A nanobody against a bacterial DUF971 domain-containing protein

The starting design was a nanobody of 118 residues, modelled against a mostly stranded surface of a bacterial DUF971 domain-containing protein.

Target: MPIPALIIPLMEEKALRLLWDDDQISTYPFPYLRGWCPCAGCQGHSGDRQFIKVENPQLATIKPVGNYALNLGWHDGHDTGIYTFEFLRTLSEEVAAFNAAAAER

Starting nanobody: QVQLVQSGGGLVQAGGSLRLSCAASVRISNLIAMGWYRQAPGKQRELVADIYRKGVTFYADSGKGRFTISRDNAKNTVYLQMNRLKPEDTAVYYCHAHKSEYSIDNAWGQGTQVTVSS

In silico complex, binder last:
């Protein structure tokens, strides 16, 4: 399983970029990351993933969680999401559909 | 803390080339990323190209195939070679640097004007 070699906040693009140790690049718009926040408050107890639309989320903090995840904190004070590298890799596979939908708006 | 001093730029005819330079006050081999943004009048600042500590590069679509980012660690300098310039490339170009993995802070150069006449 690839892990991030570099974590690059793109504050002007409002996106987070990861350079993986297999040299792949993943770029996650902030609305995408915030919308798929994995914390219990955002996802509830149904077991199905739920996208939560949050207007104009702004990244405030990035913290490592062990050697397997990131905690992302947002300017609205939401900071309970723990994004495993495995989850981030899965999200990177799906981001093209999100970007295409955002461009249509 | 990180100081970025830009040079290059100016007026060039469409189809021409320019090379932008950005010198850092710290050892650039220790920075997470360095690169270039640009801002045209009335538009938001947009990424043009980045080079990462591992040497991997990223290019935005607007300049892909025409622009090349490179670095010289001995001179603490990053370069943007811009070829086949178009009037749409007219903008103020800003060098940037990202020092630390878990910080959202970014350092900016002073900006340099690139003007491409038709």
């Amino acid at each position: 399983m690839p892990i991030p070699a570099l974590i690059i906040p793109l504050m002007e693009e409002k996106a987070l970029r990861l350079l993986w140790d297999d040299d792949q690049i993943s770029t996650y718009p902030f609305p995408y990351l915030r919308g798929w926040c994995p914390c219990a408050g955002c996802q509830g107890h149904s077991g199905d993933r739920q996208f939560i639309k949050v207007e104009n989320p702004q990244l405030a903090t990035i913290k490592p969680v062990g050697n397997y995840a990131l905690n992302l904190g947002w300017h609205d004070g939401h900071d309970t999401g723990i994004y495993t590298f495995e989850f981030l890799r899965t999200l990177s596979e799906e981001v093209a559909a999100f970007n295409a939908a955002a461009a249509e708006r | 803390q990180v100081q970025l001093v830009q040079s290059g730029g100016g007026l060039v005819q469409a189809g021409g080339s320019l090379r932008l330079s950005c010198a850092a006050s710290v050892r650039i081999s220790n920075l997470i990323a360095m690169g270039w943004y640009r801002q045209a009048p009335g538009k938001q600042r947009e990424l043009v190209a980045d080079i990462y500590r591992k040497g991997v590069t990223f290019y935005a679509d607007s300049g892909k195939g025409r622009f090349t980012i490179s670095r010289d660690n001995a001179k603490n300098t990053v370069y943007l070679q811009m070829n086949r310039l178009k009037p749409e490339d007219t903008a103020v170009y800003y060098c940037h640097a990202h020092k630390s993995e878990y910080s959202i802070d970014n350092a900016w150069g002073q900006g340099t004007q690139v003007t491409v006449s038709s």

Numbering runs sequentially along each chain, without an antibody scheme. The binder's CDR2 lay across target L6, I8, R17, L19, D23 and I25, with CDR1 joining it at L6. CDR3 met target I7, P9, M11, A60, I62 and P64, while framework residues Y37 and W108 stood against the target loop carrying E12 and E13.

All structures and binding changes here were computed, and none was measured in the lab. Each mutant was made from, and compared with, the best design up to that point, called the template. Swaps always name binder residues.

The first mutant carried H98W in CDR3, where the histidine had rested on target P9. It should bind less avidly than the template. The tryptophan reached target I8, P9 and L10 and hydrogen-bonded to the P9 backbone, so the added contacts do not explain the loss.

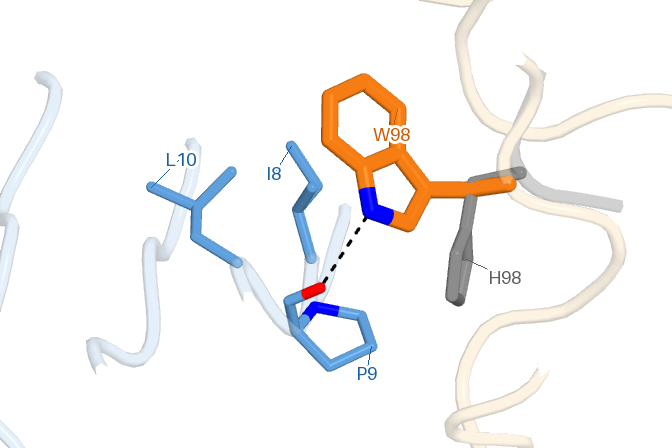
H98W beside target I8, P9 and L10, with the old side chain gray, the new one orange and the target's residues blue. The close-ups each come from a single predicted structure, whose polar contacts are dashed; the description keeps to bonds found in a majority of the models.

Y52V replaced a CDR2 tyrosine that lay against target L6, I8 and L19 and hydrogen-bonded to target R17. Under this swap, predicted affinity moved downward. Valine kept L6 and I8 but reached neither L19 nor R17. The site probably suits a long ring with a polar tip, able to span both the hydrophobic patch and the arginine.

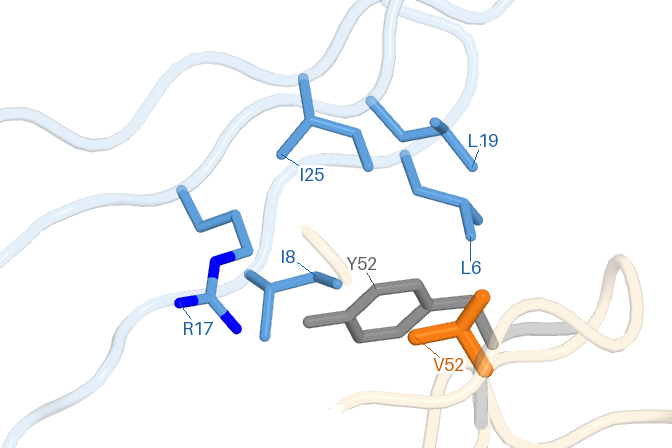
Y52V with target L6, I8, R17, L19 and I25.

D50E, R53N, V56N and I104D came together. Binder D50 had grazed target L10 and R17, R53 had leaned on target L6, V56 on target L19, and I104 on target M11 and A60. The set was a probable impairment, and a large one. E50 gained a salt bridge to target R17 and N56 a hydrogen bond to target D23, but binder Y52 lost its bond to R17, N53 nearly let go of L6, and D104 kept only M11. A charge on the hydrophobic patch by position 104 may have been costly, though no swap was isolated.

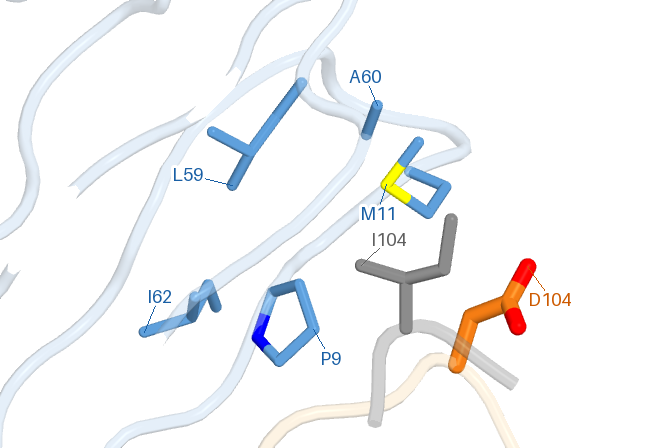
I104D with target P9, M11, L59, A60 and I62.

V56R changed the CDR2 valine that sat on target L19. The resulting complex was likely no different in strength from the template's. Arginine touched target L19, D23 and I25, forming a salt bridge and a backbone hydrogen bond with D23. Binder K54 meanwhile lost L19 and its own bridge to D23, and binder F58 lost I25, so the gains may simply have replaced the neighbors' contacts.

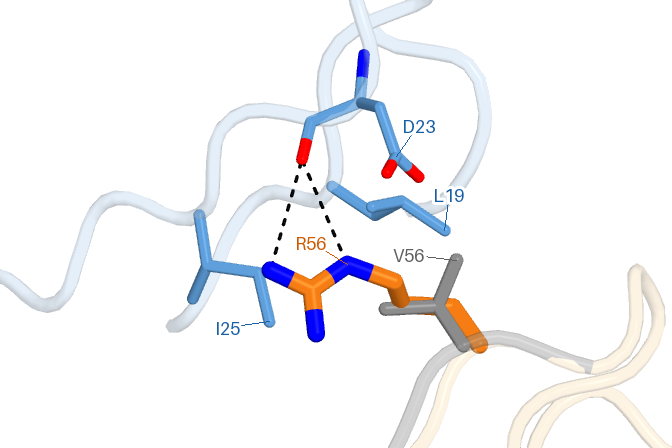
V56R with target L19, D23 and I25.

The binder was next altered by R53W, at the CDR2 arginine lying against target L6. Its predicted grip was greatly loosened. The model could not place this mutant reliably, leaving no contacts to interpret. A rigid indole may fit poorly where a flexible chain had lain, but that is conjecture.

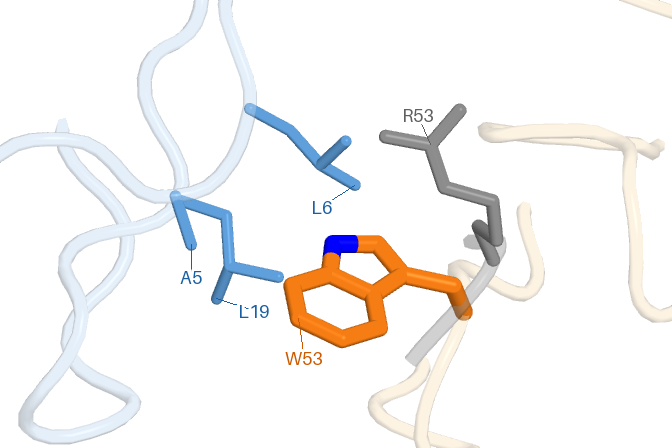
R53W with target A5, L6 and L19.

I104L exchanged the CDR3 isoleucine on target M11 and A60 for its isomer. This mutant should bind more avidly than the template. Leucine kept both partners and added target P9, L59 and I62, while binder I32 picked up target I8 and binder E101 picked up target L6. Leucine branches farther from the backbone, which probably let it fill this hydrophobic patch better. I104L entered the template.

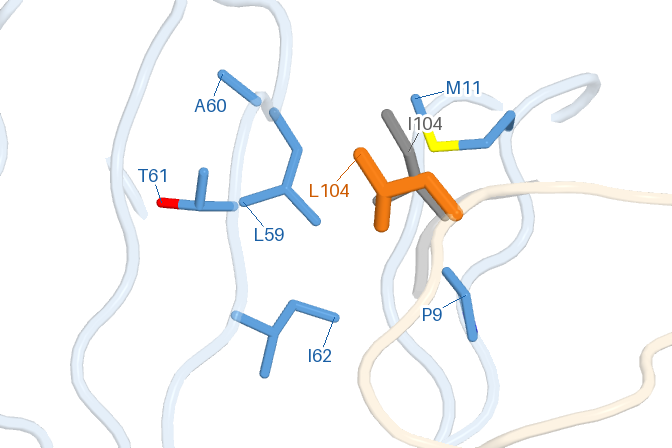
I104L with target P9, M11, L59, A60, T61 and I62.

K54D reversed the charge of a CDR2 lysine that now lay along target A5 and L19. Predicted affinity fell. The aspartate only skimmed target L6 and L19, and binder F58 lost target I25. On this template, the short acid apparently could not replace the lysine's hydrocarbon stem, and it may also have been unwelcome near target D23.

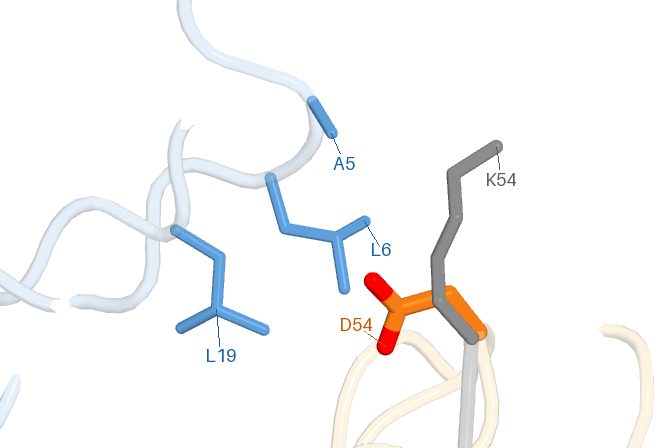
K54D with target A5, L6 and L19.

N30S, V56K, F58Y and H98R formed one mutant. Binder N30 had no lasting partner, V56 touched target L19 and D23, F58 touched target R17 and I25, and H98 touched target P9. Their joint effect was a probable impairment. S30 stayed free, K56 traded D23 for I25, and Y58 kept only R17. R98 moved to target I8 and hydrogen-bonded to the P9 backbone, much as tryptophan had. The loss cannot be assigned to any one swap.

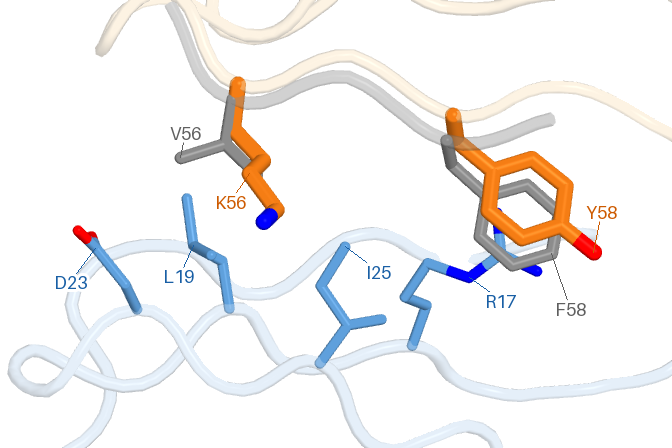
V56K and F58Y with target R17, L19, D23 and I25.

Another mutant combined D50E, R53E, E101M and Y102S. Binder D50 had brushed target L10 and R17, R53 and E101 had both met target L6, and Y102 had covered target I7, I62 and P64. The complex was likely far looser than the template's, and no dependable placement emerged. Removing the ring at 102 from its hydrophobic bed is a plausible cause, but positions 50 and 53 had also changed in earlier large losses.

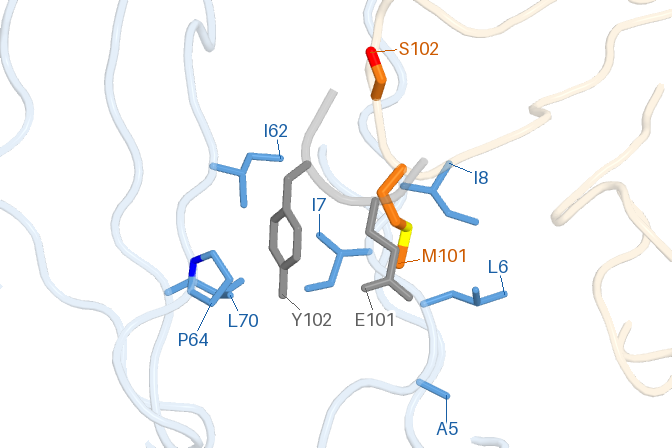
E101M and Y102S with target A5, L6, I7, I8, I62, P64 and L70.

V56L lengthened the side chain that touched target L19 and D23. The binder's modelled grip was loosened. Leucine held L19 and exchanged D23 for target I25, a shift that offers no clear explanation. Extra hydrophobic bulk evidently did not help at this partly polar spot.

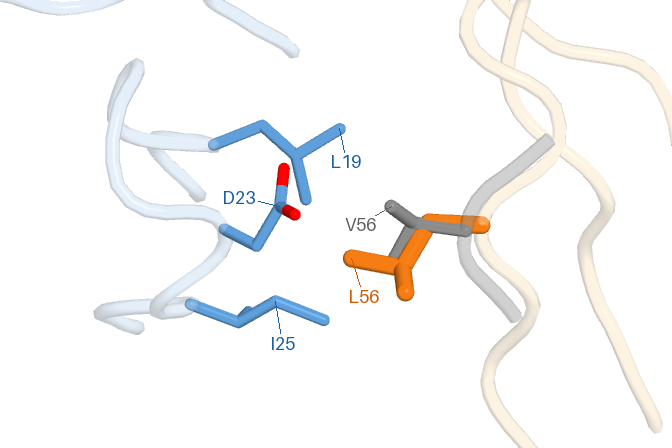
V56L with target L19, D23 and I25.

D50A removed a CDR2 carboxylate that made only glancing contact with target L10 and R17. The mutant should bind far less avidly than the template. Alanine had no stable partner, binder I32 lost target I8, and binder H98 gained it. These small changes do not account for so large a drop. The aspartate may have offset the charge of target R17 or helped organize the binder's own surface.

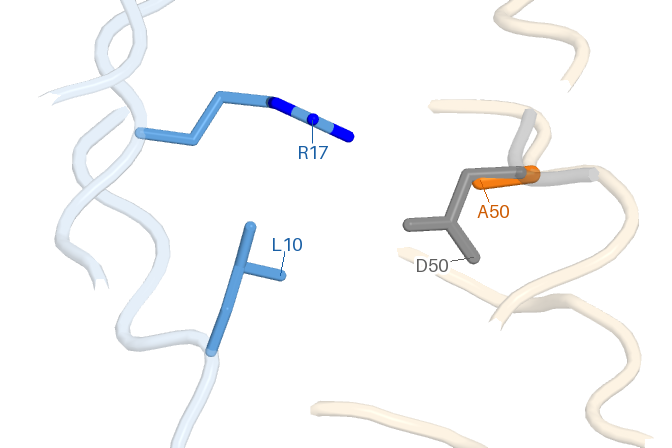
D50A with target L10 and R17.

V56A shortened the valine against target L19 and D23. Under this swap, computed affinity moved downward. Alanine retained only L19, and binder F58 lost target I25. With leucine also unfavorable and arginine neutral, the position seemed to need either valine's particular shape or a long chain able to make compensating polar bonds.

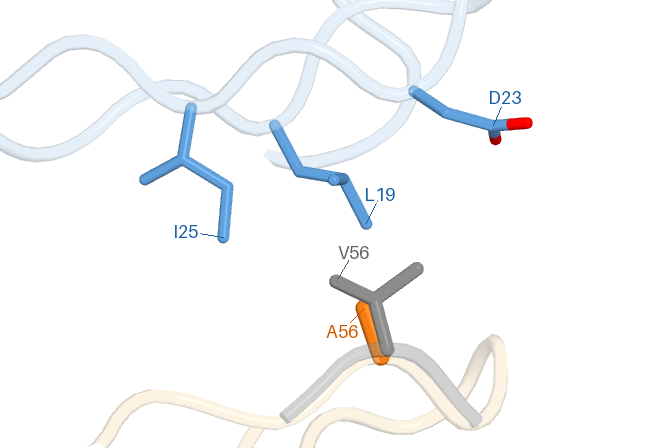
V56A with target L19, D23 and I25.

F58W enlarged the CDR2 ring lying on target R17 and I25. It was a probable improvement. Tryptophan kept the same partners, so any advantage presumably came from the quality of the contact: an indole offers a broader, more electron-rich face to an arginine. F58W joined I104L in the template.

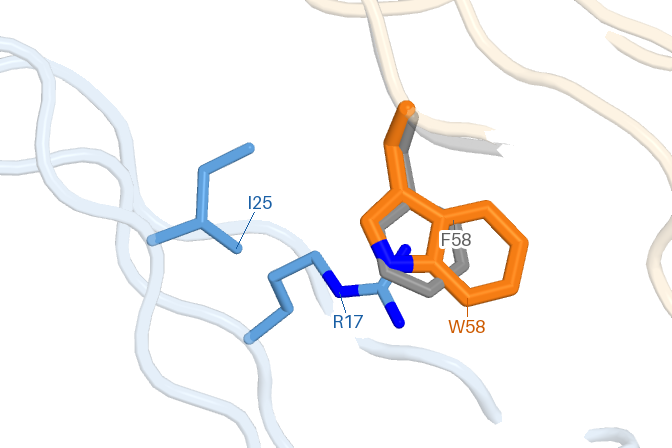
F58W with target R17 and I25.

M34S, K54D, V56R and E101Q were introduced together. Binder M34 had no regular partner, K54 touched target L19 and formed a salt bridge with target D23, V56 met target L19, D23 and I25, and E101 met target L6. The complex was likely tighter than the template's, and all four swaps were carried forward.

S34 remained off the target, and D54 skimmed L6 and L19. R56 lay on L19 and hydrogen-bonded to the backbone of target W20, while Q101 touched target I7 and bonded to its backbone. Binder A33 gained target I8 and binder L47 gained target E13, whereas Y37 lost its bond to E13 and W58 lost I25. On earlier templates, K54D alone had been unfavorable and V56R alone neutral. They may have complemented each other by relocating the positive charge, or the benefit may have come from Q101 or S34.

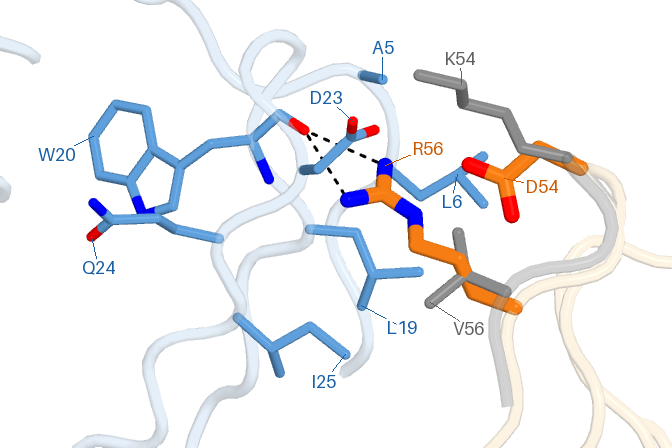
V56R and K54D with target A5, L6, L19, W20, D23, Q24 and I25.

The binder was then altered by I32P, R53N, R56F and S103A. Binder I32 had rested on target L6 and I8, R53 on L6, and R56 on target L19 with its bond to W20, while S103 had grazed target P9. The predicted grip was greatly loosened. P32 only brushed its partners, N53 kept L6, and A103 still grazed P9. F56 covered target L19, D23 and I25 without the backbone bond. Binder Q101 lost its bond to target I7, and binder D54 sat close to the like charge of target D23. Removing both arginines may have left that repulsion unbalanced, although the proline could also have distorted CDR1.

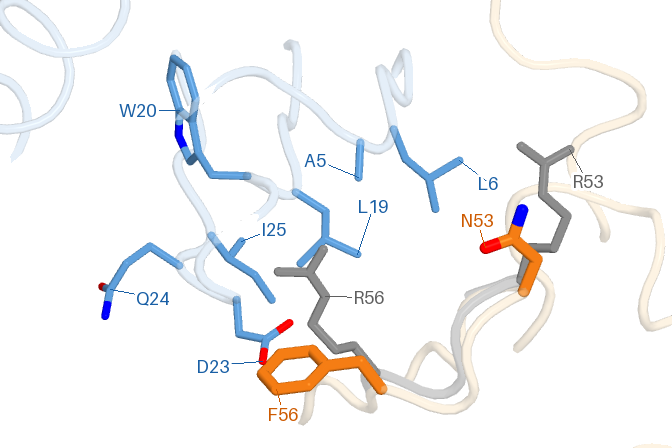
R56F and R53N with target A5, L6, L19, W20, D23, Q24 and I25.

Y52V was tried again on the newer template, where the tyrosine touched target I8 and L19 and hydrogen-bonded to target R17. This mutant should bind far less avidly. Valine touched only target L6, and the whole binder shifted: I32 and A33 left target I8, and Y37 moved from target E12 to L10 and R17. The tyrosine therefore seemed to help set the orientation as well as supply contacts.

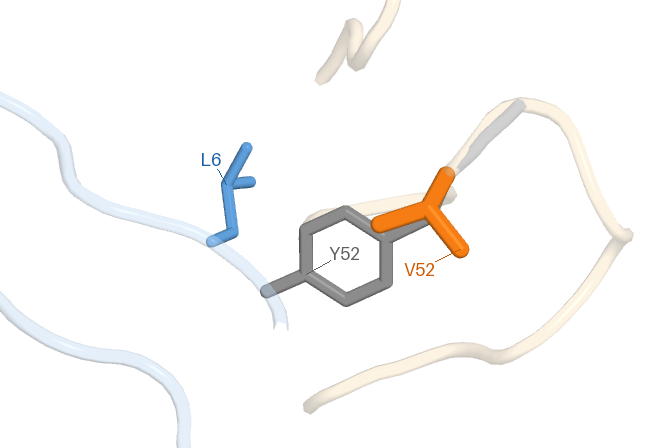
Y52V with target L6, the old binder superposed on the mutant's pose.

S103D placed an acid at the CDR3 serine that brushed target P9. Predicted affinity stayed about level. Aspartate made the same faint contact, suggesting that this side chain lay mostly outside the interface. The template kept serine.

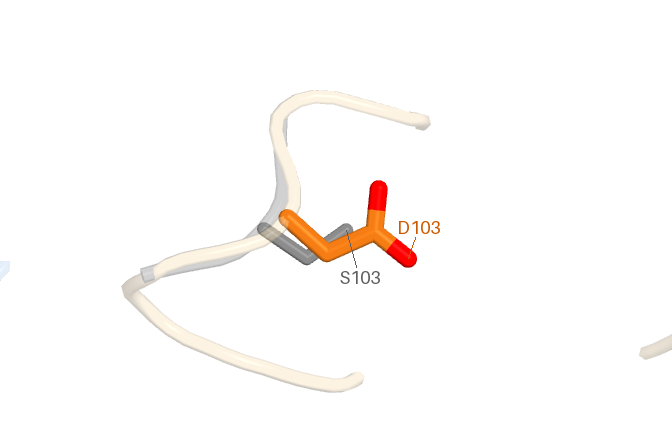
S103D, with no target residue near enough to draw.

K99R exchanged a CDR3 lysine that had no persistent contact with the target. It was a probable wash. Arginine found no partner either and preserved the charge, which likely explains the indifference. Lysine stayed.

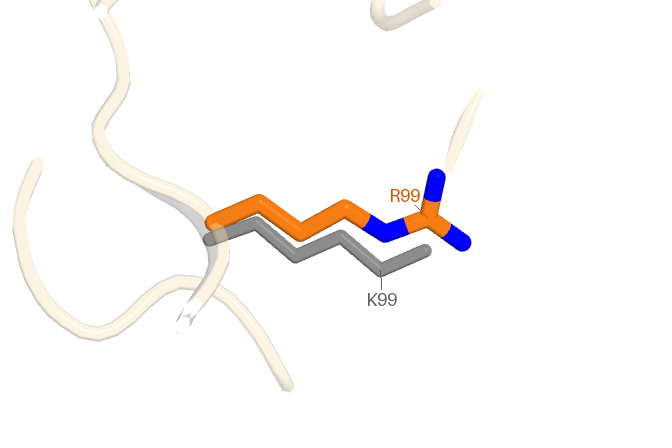
K99R, with no target residue within drawing range.

I32V trimmed the CDR1 isoleucine on target L6 and I8. The complex was likely about as tight as the template's. Valine only skimmed target L6, I7 and I8, so close contact here appeared dispensable when a branched hydrophobic residue remained. The template kept isoleucine.

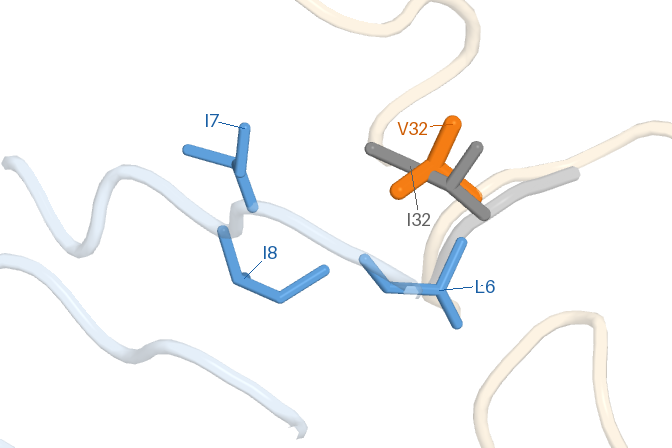
I32V with target L6, I7 and I8.

The best design overall carried M34S, K54D, V56R, F58W, E101Q and I104L. It was predicted to bind far better than the starting nanobody, with a confidently modelled interface.

Final nanobody: QVQLVQSGGGLVQAGGSLRLSCAASVRISNLIASGWYRQAPGKQRELVADIYRDGRTWYADSGKGRFTISRDNAKNTVYLQMNRLKPEDTAVYYCHAHKSQYSLDNAWGQGTQVTVSS

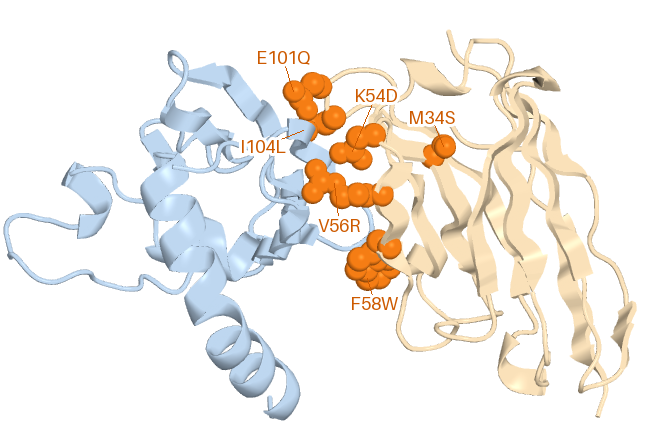
The whole final complex, with the target pale blue, the binder pale orange and the side chains that differ from the start as orange spheres.

Against this target, the predictions favor well-fitted hydrophobic side chains on the exposed strands, with a few polar anchors. Binder position 104 did best as leucine, spanning target P9, M11, L59, A60 and I62. Around target R17, the models favor tyrosine at 52, which also covers target I8 and L19, tryptophan at 58, and aspartate at 50 despite its faint contact. Binder Y102 covered target I7, I62 and P64 in every template, though it was never changed alone. R56 and Q101 supplied hydrogen bonds to the target backbone, but their support comes only as a set with D54 and S34.

The predictions argue against shrinking binder positions 50 or 52, tryptophan at 53 or 98, leucine or alanine at 56, and aspartate at 54 on its own. Positions 32, 99 and 103 tolerated the single swaps tried. Additional contacts did not reliably improve predicted binding, particularly when a neighboring residue gave up its own.